# Editing a nanobody against a VRR-NUC domain protein

The target was a VRR-NUC domain-containing protein from Pseudomonadota, possibly a single domain of a larger protein.

Target sequence: MMTVEKDIEKYLIKRAKEIGALVRKCQWVGHNHCPDRILMLPHMTLWVEVKAPKQKPRAGQQREHERMRQHGQWVTVVASRADVDCLIAKLNDSES

Starting nanobody (VHH), 112 residues: EVQLVESGGGLVQAGGSLRLSCVASGITDFRGWSAWYRQPPGNERDWVATIYRGLTQYADSVKGRFTVSRDNAKNTLYLQMNSLEPEDTATYYCWDRSHKIWGQGTLVTVSS

In silico complex, binder last:
């Protein structure tokens, strides 16, 4: 059985690969709250947390994400296939 | 020679708004990874906002109040600052990751 969160994550992986990203599942060793996936592109790397619809990162995740952003990381949250499509569109906005 | 020049700083009352500009020269493509930082008096430089193509992200302390944007035709990065608070007082710097270069900064003073 595939949860809604797993479906969104698989969709993220598919769409990210279509734009040439190397996608990996991530986990910290010795720390909590690592984002679910890292997307590596030639000119940037971003971290993606996947949530079920209408859910937000828990407080511990929010603190870790902010700490990561403060250290120059790009951290975003997707909670739907539409969120994934929006993210991909923004990454492909090379024409602007 | 690559240069970033910030402008638009000044004195503003709490609750007010300012728009900062960062103009790039000597760069053929100012559409990469760019950011705004700020250095409060007597403190270290803090990250404010980042832009890459269509993506933006913000420090929690400014989210909802500040907006970063870019005009590629003018090679200019903007920071729209609304609902300013005294703790926003700082010198604001533009940063371009590709060239690893800072601007000279523009001072924003928010009075209570």
């Amino acid at each position: 059985m595939m949860t809604v969160e797993k479906d969104i994550e698989k969709y993220l992986i598919k769409r990210a690969k279509e734009i040439g990203a190397l996608v990996r599942k991530c986990q910290w060793v010795g720390h909590n709250h690592c984002p679910d996936r890292i997307l590596m592109l030639p000119h940037m790397t971003l971290w993606v947390e996947v949530k079920a619809p209408k859910q937000k990162p828990r407080a511990g995740q929010q603190r870790e994400h902010e700490r990561m952003r403060q250290h120059g990381q790009w951290v975003t949250v997707v909670a739907s296939r539409a969120d994934v499509d929006c993210l991909i569109a923004k990454l492909n906005d090379s024409e602007s | 020679e690559v240069q970033l020049v910030e402008s638009g700083g000044g004195l503003v009352q709490a609750g007010g708004s300012l728009r900062l500009s960062c103009v790039a020269s000597g760069i053929t493509d100012f559409r990469g990874w760019s950011a705004w930082y700020r250095q409060p008096p007597g403190n270290e430089r803090d990250w404010v906002a980042t832009i890459y193509r269509g993506l933006t992200q913000y420090a929690d302390s400014v989210k909802g109040r500040f907006t970063v944007s870019r005009d590629n035709a003018k090679n200019t990065l903007y920071l729209q600052m609304n609902s300013l608070e005294p703790e926003d007082t700082a010198t604001y710097y533009c940063w371009d990751r590709s060239h690893k270069i800072w601007g000279q900064g523009t001072l924003v003073t928010v009075s209570s």

The site on the target comprised strand residues M44 and W74 to T76, helical residues E66, R69, Q70, L87 and K90 to N92, and loop residues H43, Q73 and D93 to E95. Numbering runs sequentially along each chain, without an antibody scheme.

All structures and binding effects described here were computed, and none should be taken as an experimental result. Each mutant was compared with the parent sequence, the best design up to that point, and replaced it only if predicted to bind better. Edited positions always belong to the binder.

## 1. Position 30

The first edit was F to Y at position 30 in CDR1, where F30 had no steady target contact. Per the model, this probably left recognition of the target intact, and the parent sequence stayed. Y30 also lacked a steady contact, so its added hydroxyl apparently found no partner.

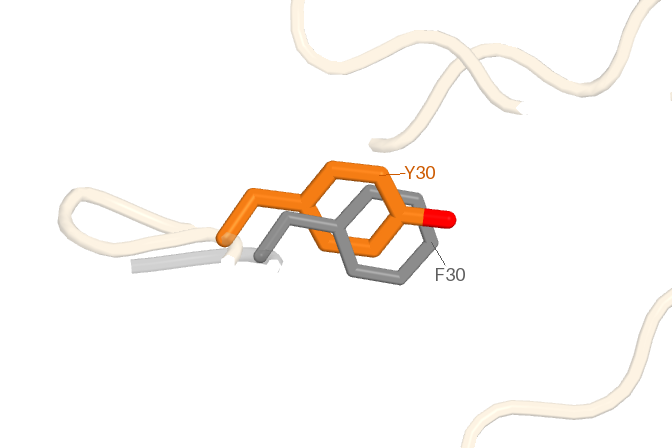
F to Y at position 30, with no target residue near enough to draw; close-ups show old side chains in gray, new ones in orange and target residues in blue. The close-ups each come from a single predicted structure, whose polar contacts are dashed; the discussion ignores those that don't recur across predictions.

## 2. Position 57

This mutant carried Q to M at position 57 in CDR2. Q57 lay against target R69 and W74 and hydrogen-bonded to the backbone of target Q73 and V75. With this edit, the binder's hold was predicted to loosen. No reliable pose emerged. Methionine has a similar length but lacks the amide, so it probably could not replace those hydrogen bonds.

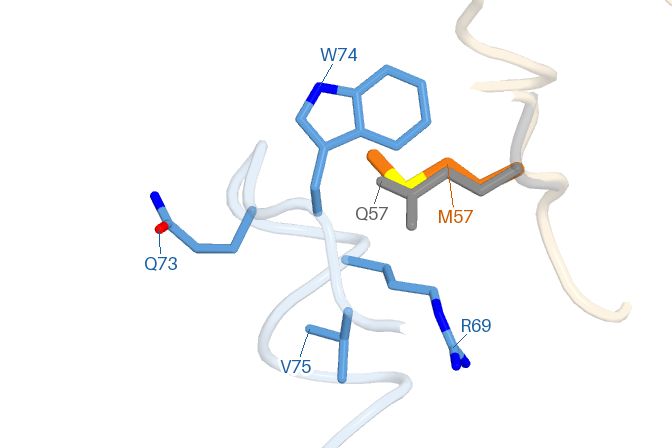
Q to M at position 57, with target R69, Q73, W74 and V75.

## 3. Positions 31 and 54

The edits were R to N at position 31 and G to A at position 54. R31 hydrogen-bonded to the backbone of target S94, while G54 shared a backbone-to-backbone hydrogen bond with target K90. The pair was predicted to make a tighter binder, and this mutant became the parent sequence.

Both bonds survived, and A54 added packing against target K90 and D93. Binder W33 gained contact with target M44. Target L91 now met binder Y52, but lost its contact with binder L55 and its backbone bond to binder R53. The new methyl group may have helped, though neither edit could be credited alone.

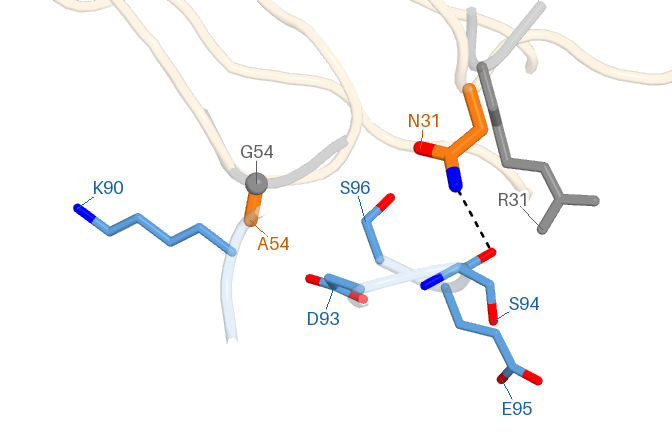
G to A at position 54 and R to N at position 31, with target K90, D93 and S94 to S96.

## 4. Positions 54 and 58

Next came A to V at position 54 with Y to W at position 58. A54 bonded to the target's K90 backbone and rested on K90 and D93, whereas Y58 only grazed target E66. The computed verdict was a large loss, with no dependable pose. Branched valine or bulkier tryptophan could have disturbed CDR2, but their effects were not separated.

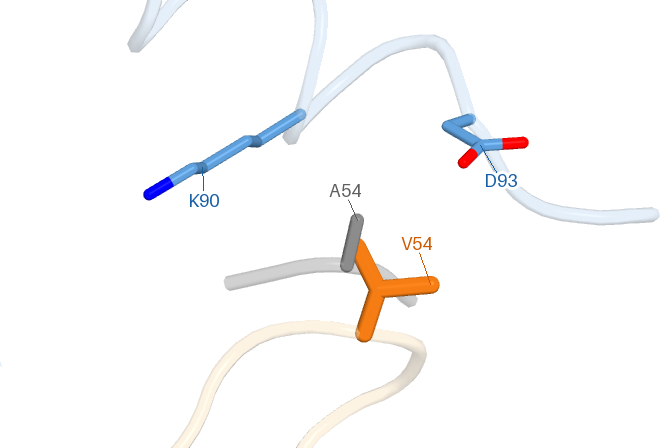
A to V at position 54, with target K90 and D93.

## 5. Position 55

The edit was L to I at position 55, where L55 nestled against target W74, L87 and K90. Predicted binding deteriorated sharply, and the model could not place the binder with confidence. Isoleucine is just as hydrophobic but branches closer to the backbone, suggesting that this patch required leucine's shape.

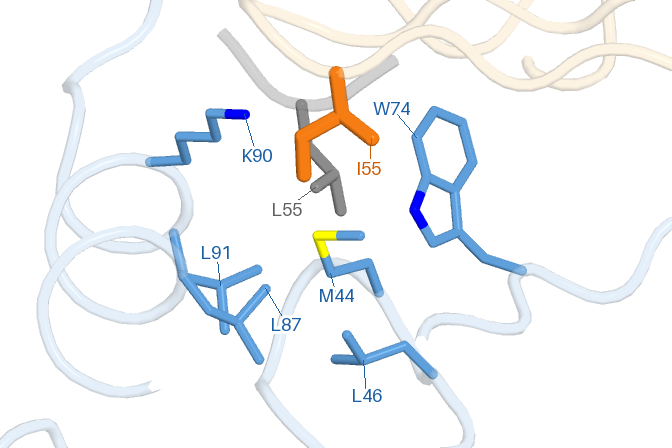
L to I at position 55, with target M44, L46, W74, L87, K90 and L91.

## 6. Position 51

This mutant had I to Y at position 51, a CDR2 residue that only brushed target W74. According to the model, the edit probably impaired recognition severely. The pose was uncertain, and so slight an original contact did not explain the loss. I51 may instead have supported the loop from within, where a large ring fitted poorly.

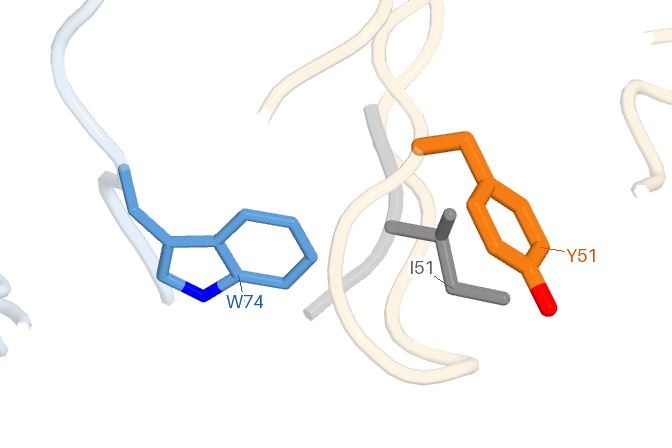
I to Y at position 51, with target W74.

## 7. Position 54

Here the edit was A to Y at position 54, replacing the alanine that bonded to target K90 and touched K90 and D93. With tyrosine present, the binder's hold was expected to loosen greatly. No trustworthy pose was found. A broad, rigid ring may have been hard to accommodate beside that backbone hydrogen bond.

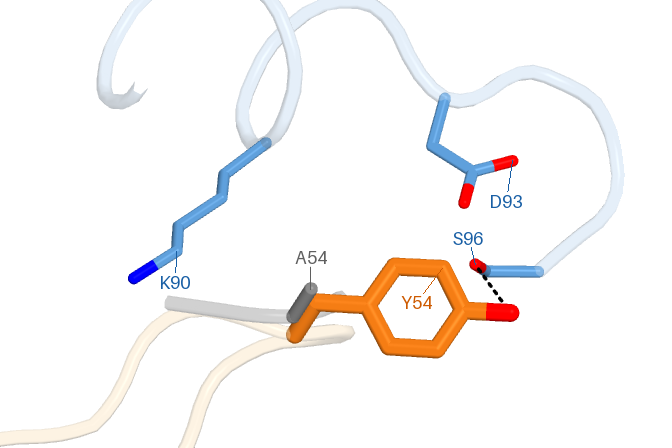
A to Y at position 54, with target K90, D93 and S96.

## 8. Positions 51 and 56

The edits were I to V at position 51 and T to Q at position 56, both residues that scarcely reached target W74. The model made this mutant a looser binder than the parent sequence.

The new residues remained marginal to W74, but binder N31 lost its bond to the target's S94 backbone, and binder W33 lost contact with target M44. Either edit may have shifted the loops indirectly.

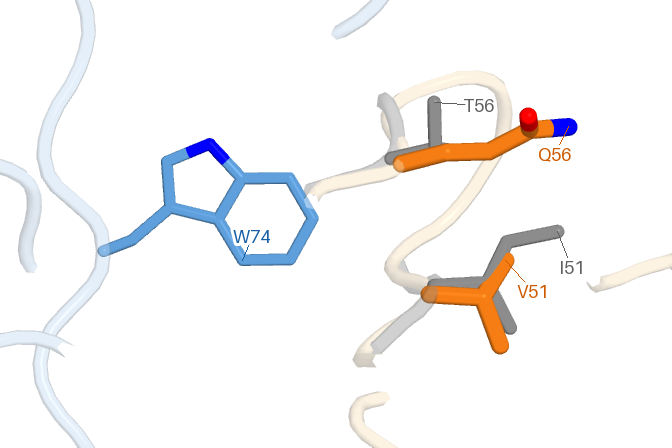
I to V at position 51 and T to Q at position 56, with target W74.

## 9. Positions 55 and 58

This mutant combined L to I at position 55 with Y to H at position 58. L55 sat against target W74, L87 and K90, and Y58 skimmed target E66. The predicted verdict was a heavy loss, without a reliable pose. Isoleucine alone had done comparable damage, so little could be learned about histidine except that it offered no rescue.

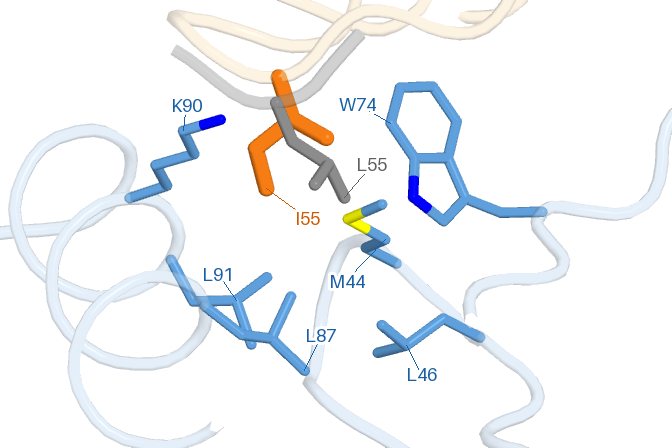
L to I at position 55, with target M44, L46, W74, L87, K90 and L91.

## 10. Positions 52 and 55

Y to I at position 52 accompanied L to I at position 55. Y52 covered target M44, W74 and L91, beside L55 on target W74, L87 and K90. Modelled binding fell steeply, and the binder's placement was uncertain. Removing the aromatic ring may have cost packing, but the edit at position 55 could have accounted for the result by itself.

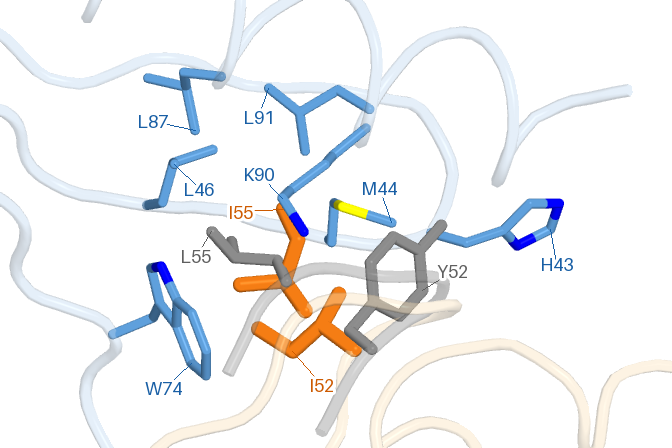
L to I at position 55 and Y to I at position 52, with target residues including M44, W74, L87 and L91.

## 11. Positions 56 and 57

The edits were T to W at position 56 and Q to F at position 57. T56 grazed target W74, while Q57 touched target R69 and W74 and bonded to the Q73 and V75 backbone. Per the model, recognition was probably badly impaired, and no convincing pose remained. Phenylalanine, like methionine, could not supply the amide's hydrogen bonds, although tryptophan's bulk may also have contributed.

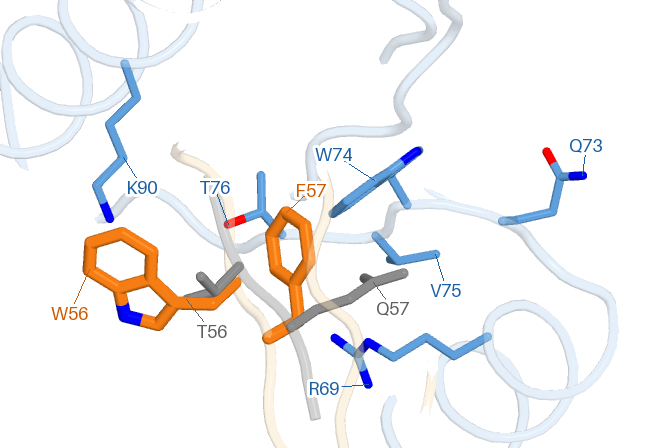
Q to F at position 57 and T to W at position 56, with target R69, Q73 to T76 and K90.

## 12. Positions 31 and 59

This mutant carried N to G at position 31 and A to N at position 59. N31 bonded to the target's S94 backbone, and A59 lightly touched target E66 and Q70. With both edits, the predicted hold loosened markedly. Without a dependable pose, the cause stayed open: glycine might have made CDR1 too flexible, or asparagine might have crowded the target helix.

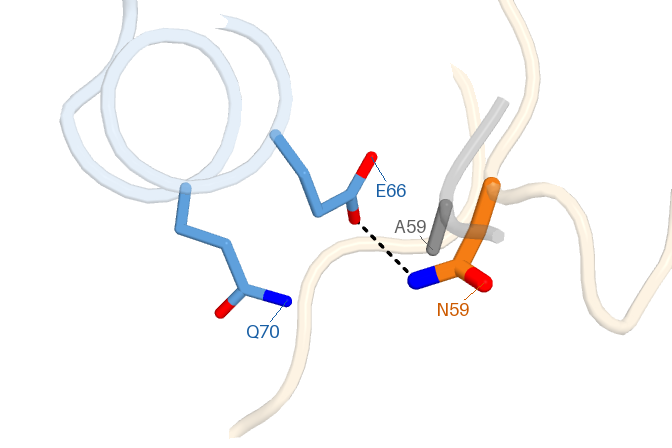
A to N at position 59, with target E66 and Q70.

## 13. Positions 52 and 55

The edits were Y to S at position 52 and L to G at position 55. Between them, the old residues contacted target M44, W74, L87, K90 and L91. The mutant was predicted to be a far looser binder and could not be placed reliably. Shrinking both side chains probably stripped away much of the hydrophobic packing.

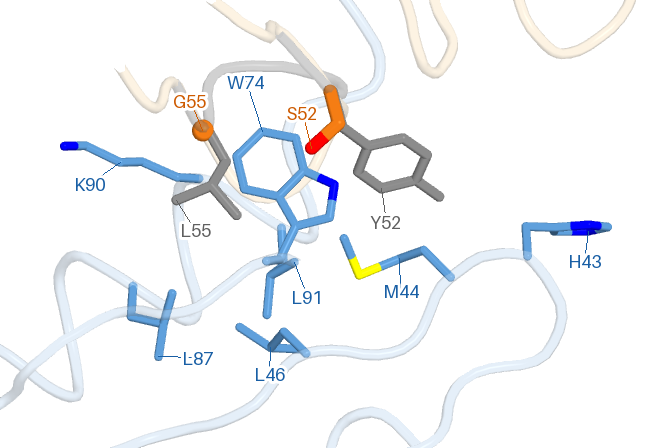
Y to S at position 52 and L to G at position 55, laid onto the earlier design's pose, with target residues including M44, W74, L87 and L91.

## 14. Positions 53 and 57

R to G at position 53 came with Q to E at position 57. R53 leaned on target D93, and Q57 met target R69, W74 and the Q73 and V75 backbone. The computed verdict was a large loss, with the pose unresolved. Charged glutamate keeps glutamine's shape but cannot donate a hydrogen bond, a plausible cause, though losing arginine beside acidic D93 could also have mattered.

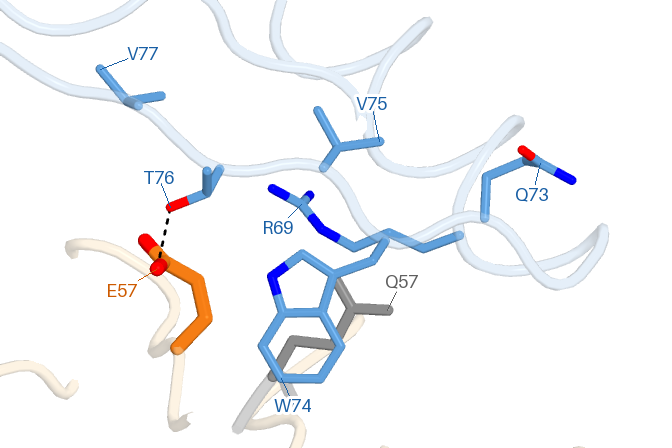
Q to E at position 57, with target R69 and Q73 to V77.

## 15. Position 33

The edit was W to E at position 33 in CDR1, where W33 rested against target M44 and W74. Predicted binding improved greatly, and this mutant became the parent sequence.

E33 still packed against target W74 and now hydrogen-bonded to it, presumably through the indole NH. That specific polar pairing apparently outweighed losing both the M44 contact and binder N31's bond to the target's S94 backbone.

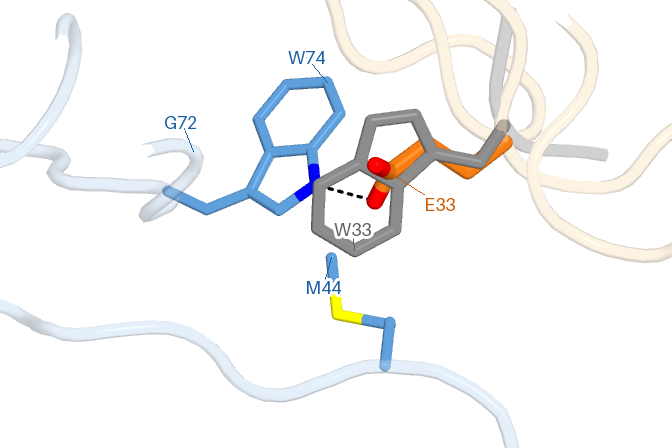
W to E at position 33, with target M44, G72 and W74.

## 16. Position 54

This mutant had A to R at position 54, where A54 still bonded to target K90 and touched K90 and D93. In the model, recognition stayed about the same, so alanine was retained.

R54 kept those contacts, adding a salt bridge with target D93 and a hydrogen bond to the target's A89 backbone. Its flexible chain evidently fitted, so size alone probably did not explain tyrosine's result. The cost of ordering and desolvating arginine may have cancelled the new bonds.

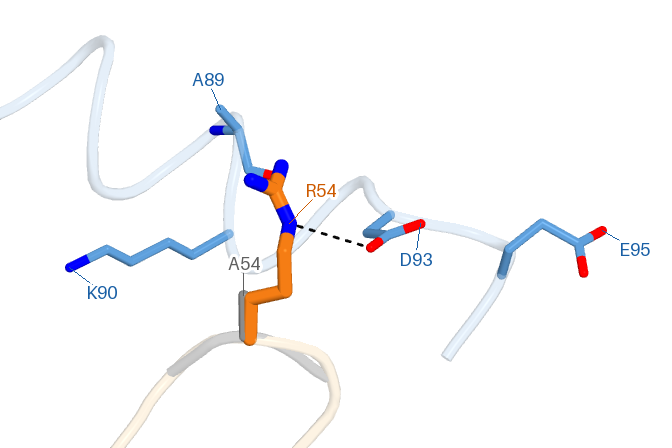
A to R at position 54, with target A89, K90, D93 and E95.

## 17. Position 97

The edit was R to K at position 97 in CDR3, where R97 just reached target G72. With lysine present, the binder's hold was predicted to tighten, and the edit joined the parent sequence. K97 kept the positive charge but made no steady target contact, so the contacts did not explain the gain.

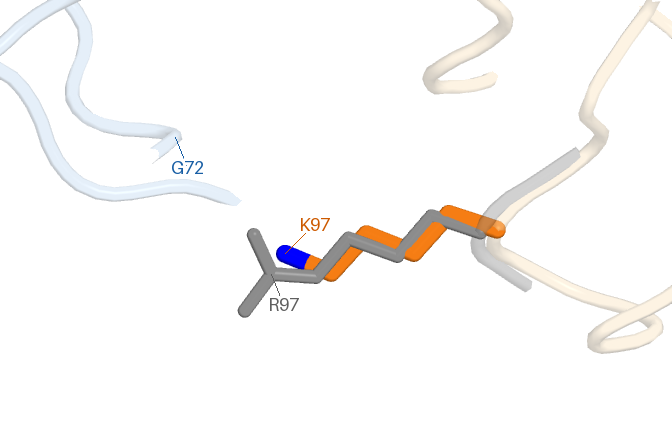
R to K at position 97, with target G72.

## 18. Position 55

Next was L to V at position 55, replacing the leucine against target W74, L87 and K90. The model predicted a much looser binder.

V55 touched target M44, W74, K90 and L91 but no longer reached L87. Binder Y52 lost target L91, while binder N72 gained a bond to the target's E95 backbone. Valine, like isoleucine, branches near the backbone, which probably seated the loop less well despite the new contacts.

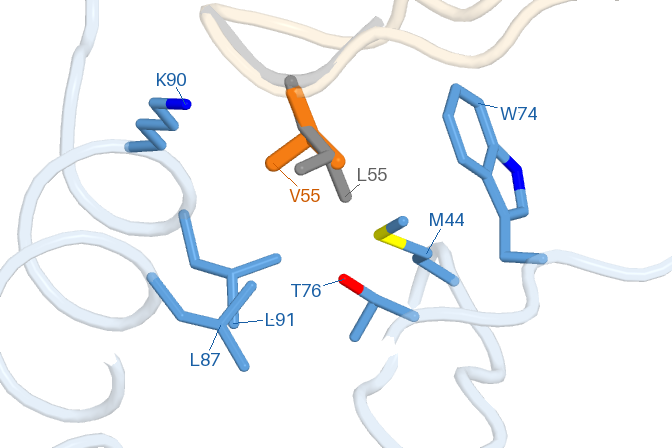
L to V at position 55, with target M44, W74, T76, L87, K90 and L91.

## 19. Positions 30 and 31

The edits were F to Y at position 30 and N to R at position 31. F30 had no steady target contact, and N31 by now only brushed target E95. The computed verdict was neutral, and the parent sequence stayed. Y30 found no lasting partner and R31 merely grazed target S94, E95 and S96, suggesting that both were peripheral.

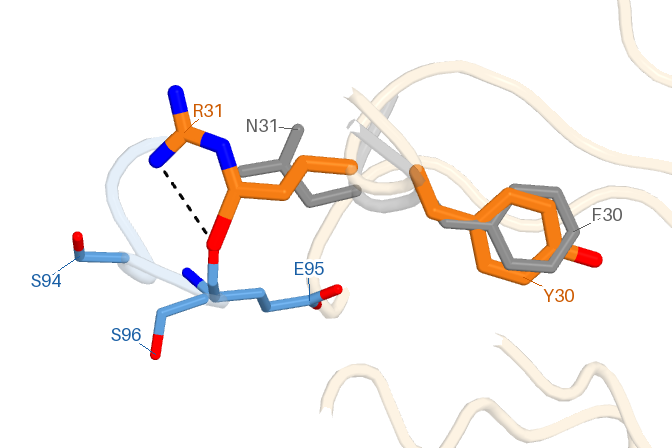
N to R at position 31 and F to Y at position 30, with target S94, E95 and S96.

## The resulting design

The best design overall was mutant 17, carrying R to N at position 31, W to E at position 33, G to A at position 54 and R to K at position 97. It was predicted to bind far better than the start, with a confidently modelled interface.

Final sequence: EVQLVESGGGLVQAGGSLRLSCVASGITDFNGESAWYRQPPGNERDWVATIYRALTQYADSVKGRFTVSRDNAKNTLYLQMNSLEPEDTATYYCWDKSHKIWGQGTLVTVSS

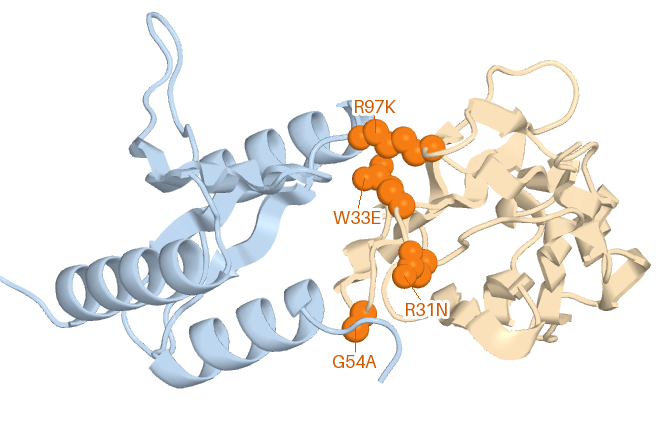
The whole final complex, with the target pale blue, the binder pale orange and side chains that differ from the start as orange spheres.

## What the predictions favored

The interface centered on target W74, surrounded by binder E33, T50, Y52, L55 and Q57. The predictions favored glutamate as a hydrogen-bond partner at position 33, leucine reaching target L87 at position 55, and glutamine's amide against the target backbone at position 57. Tyrosine at position 52 supplied aromatic packing, though it was never edited alone. Position 54 accepted small alanine or flexible arginine while keeping its backbone bond to target K90. Lysine was preferred to arginine at position 97, for unclear reasons. Binder W47, R53 and D60 completed the interface, against target R69 and Q70, D93, and E66 respectively.

The predictions argued against isoleucine or valine at position 55, tyrosine at positions 51 and 54, and removing the amide at position 57. They favored preserving the shape of CDR2 over simply adding bulk or contacts.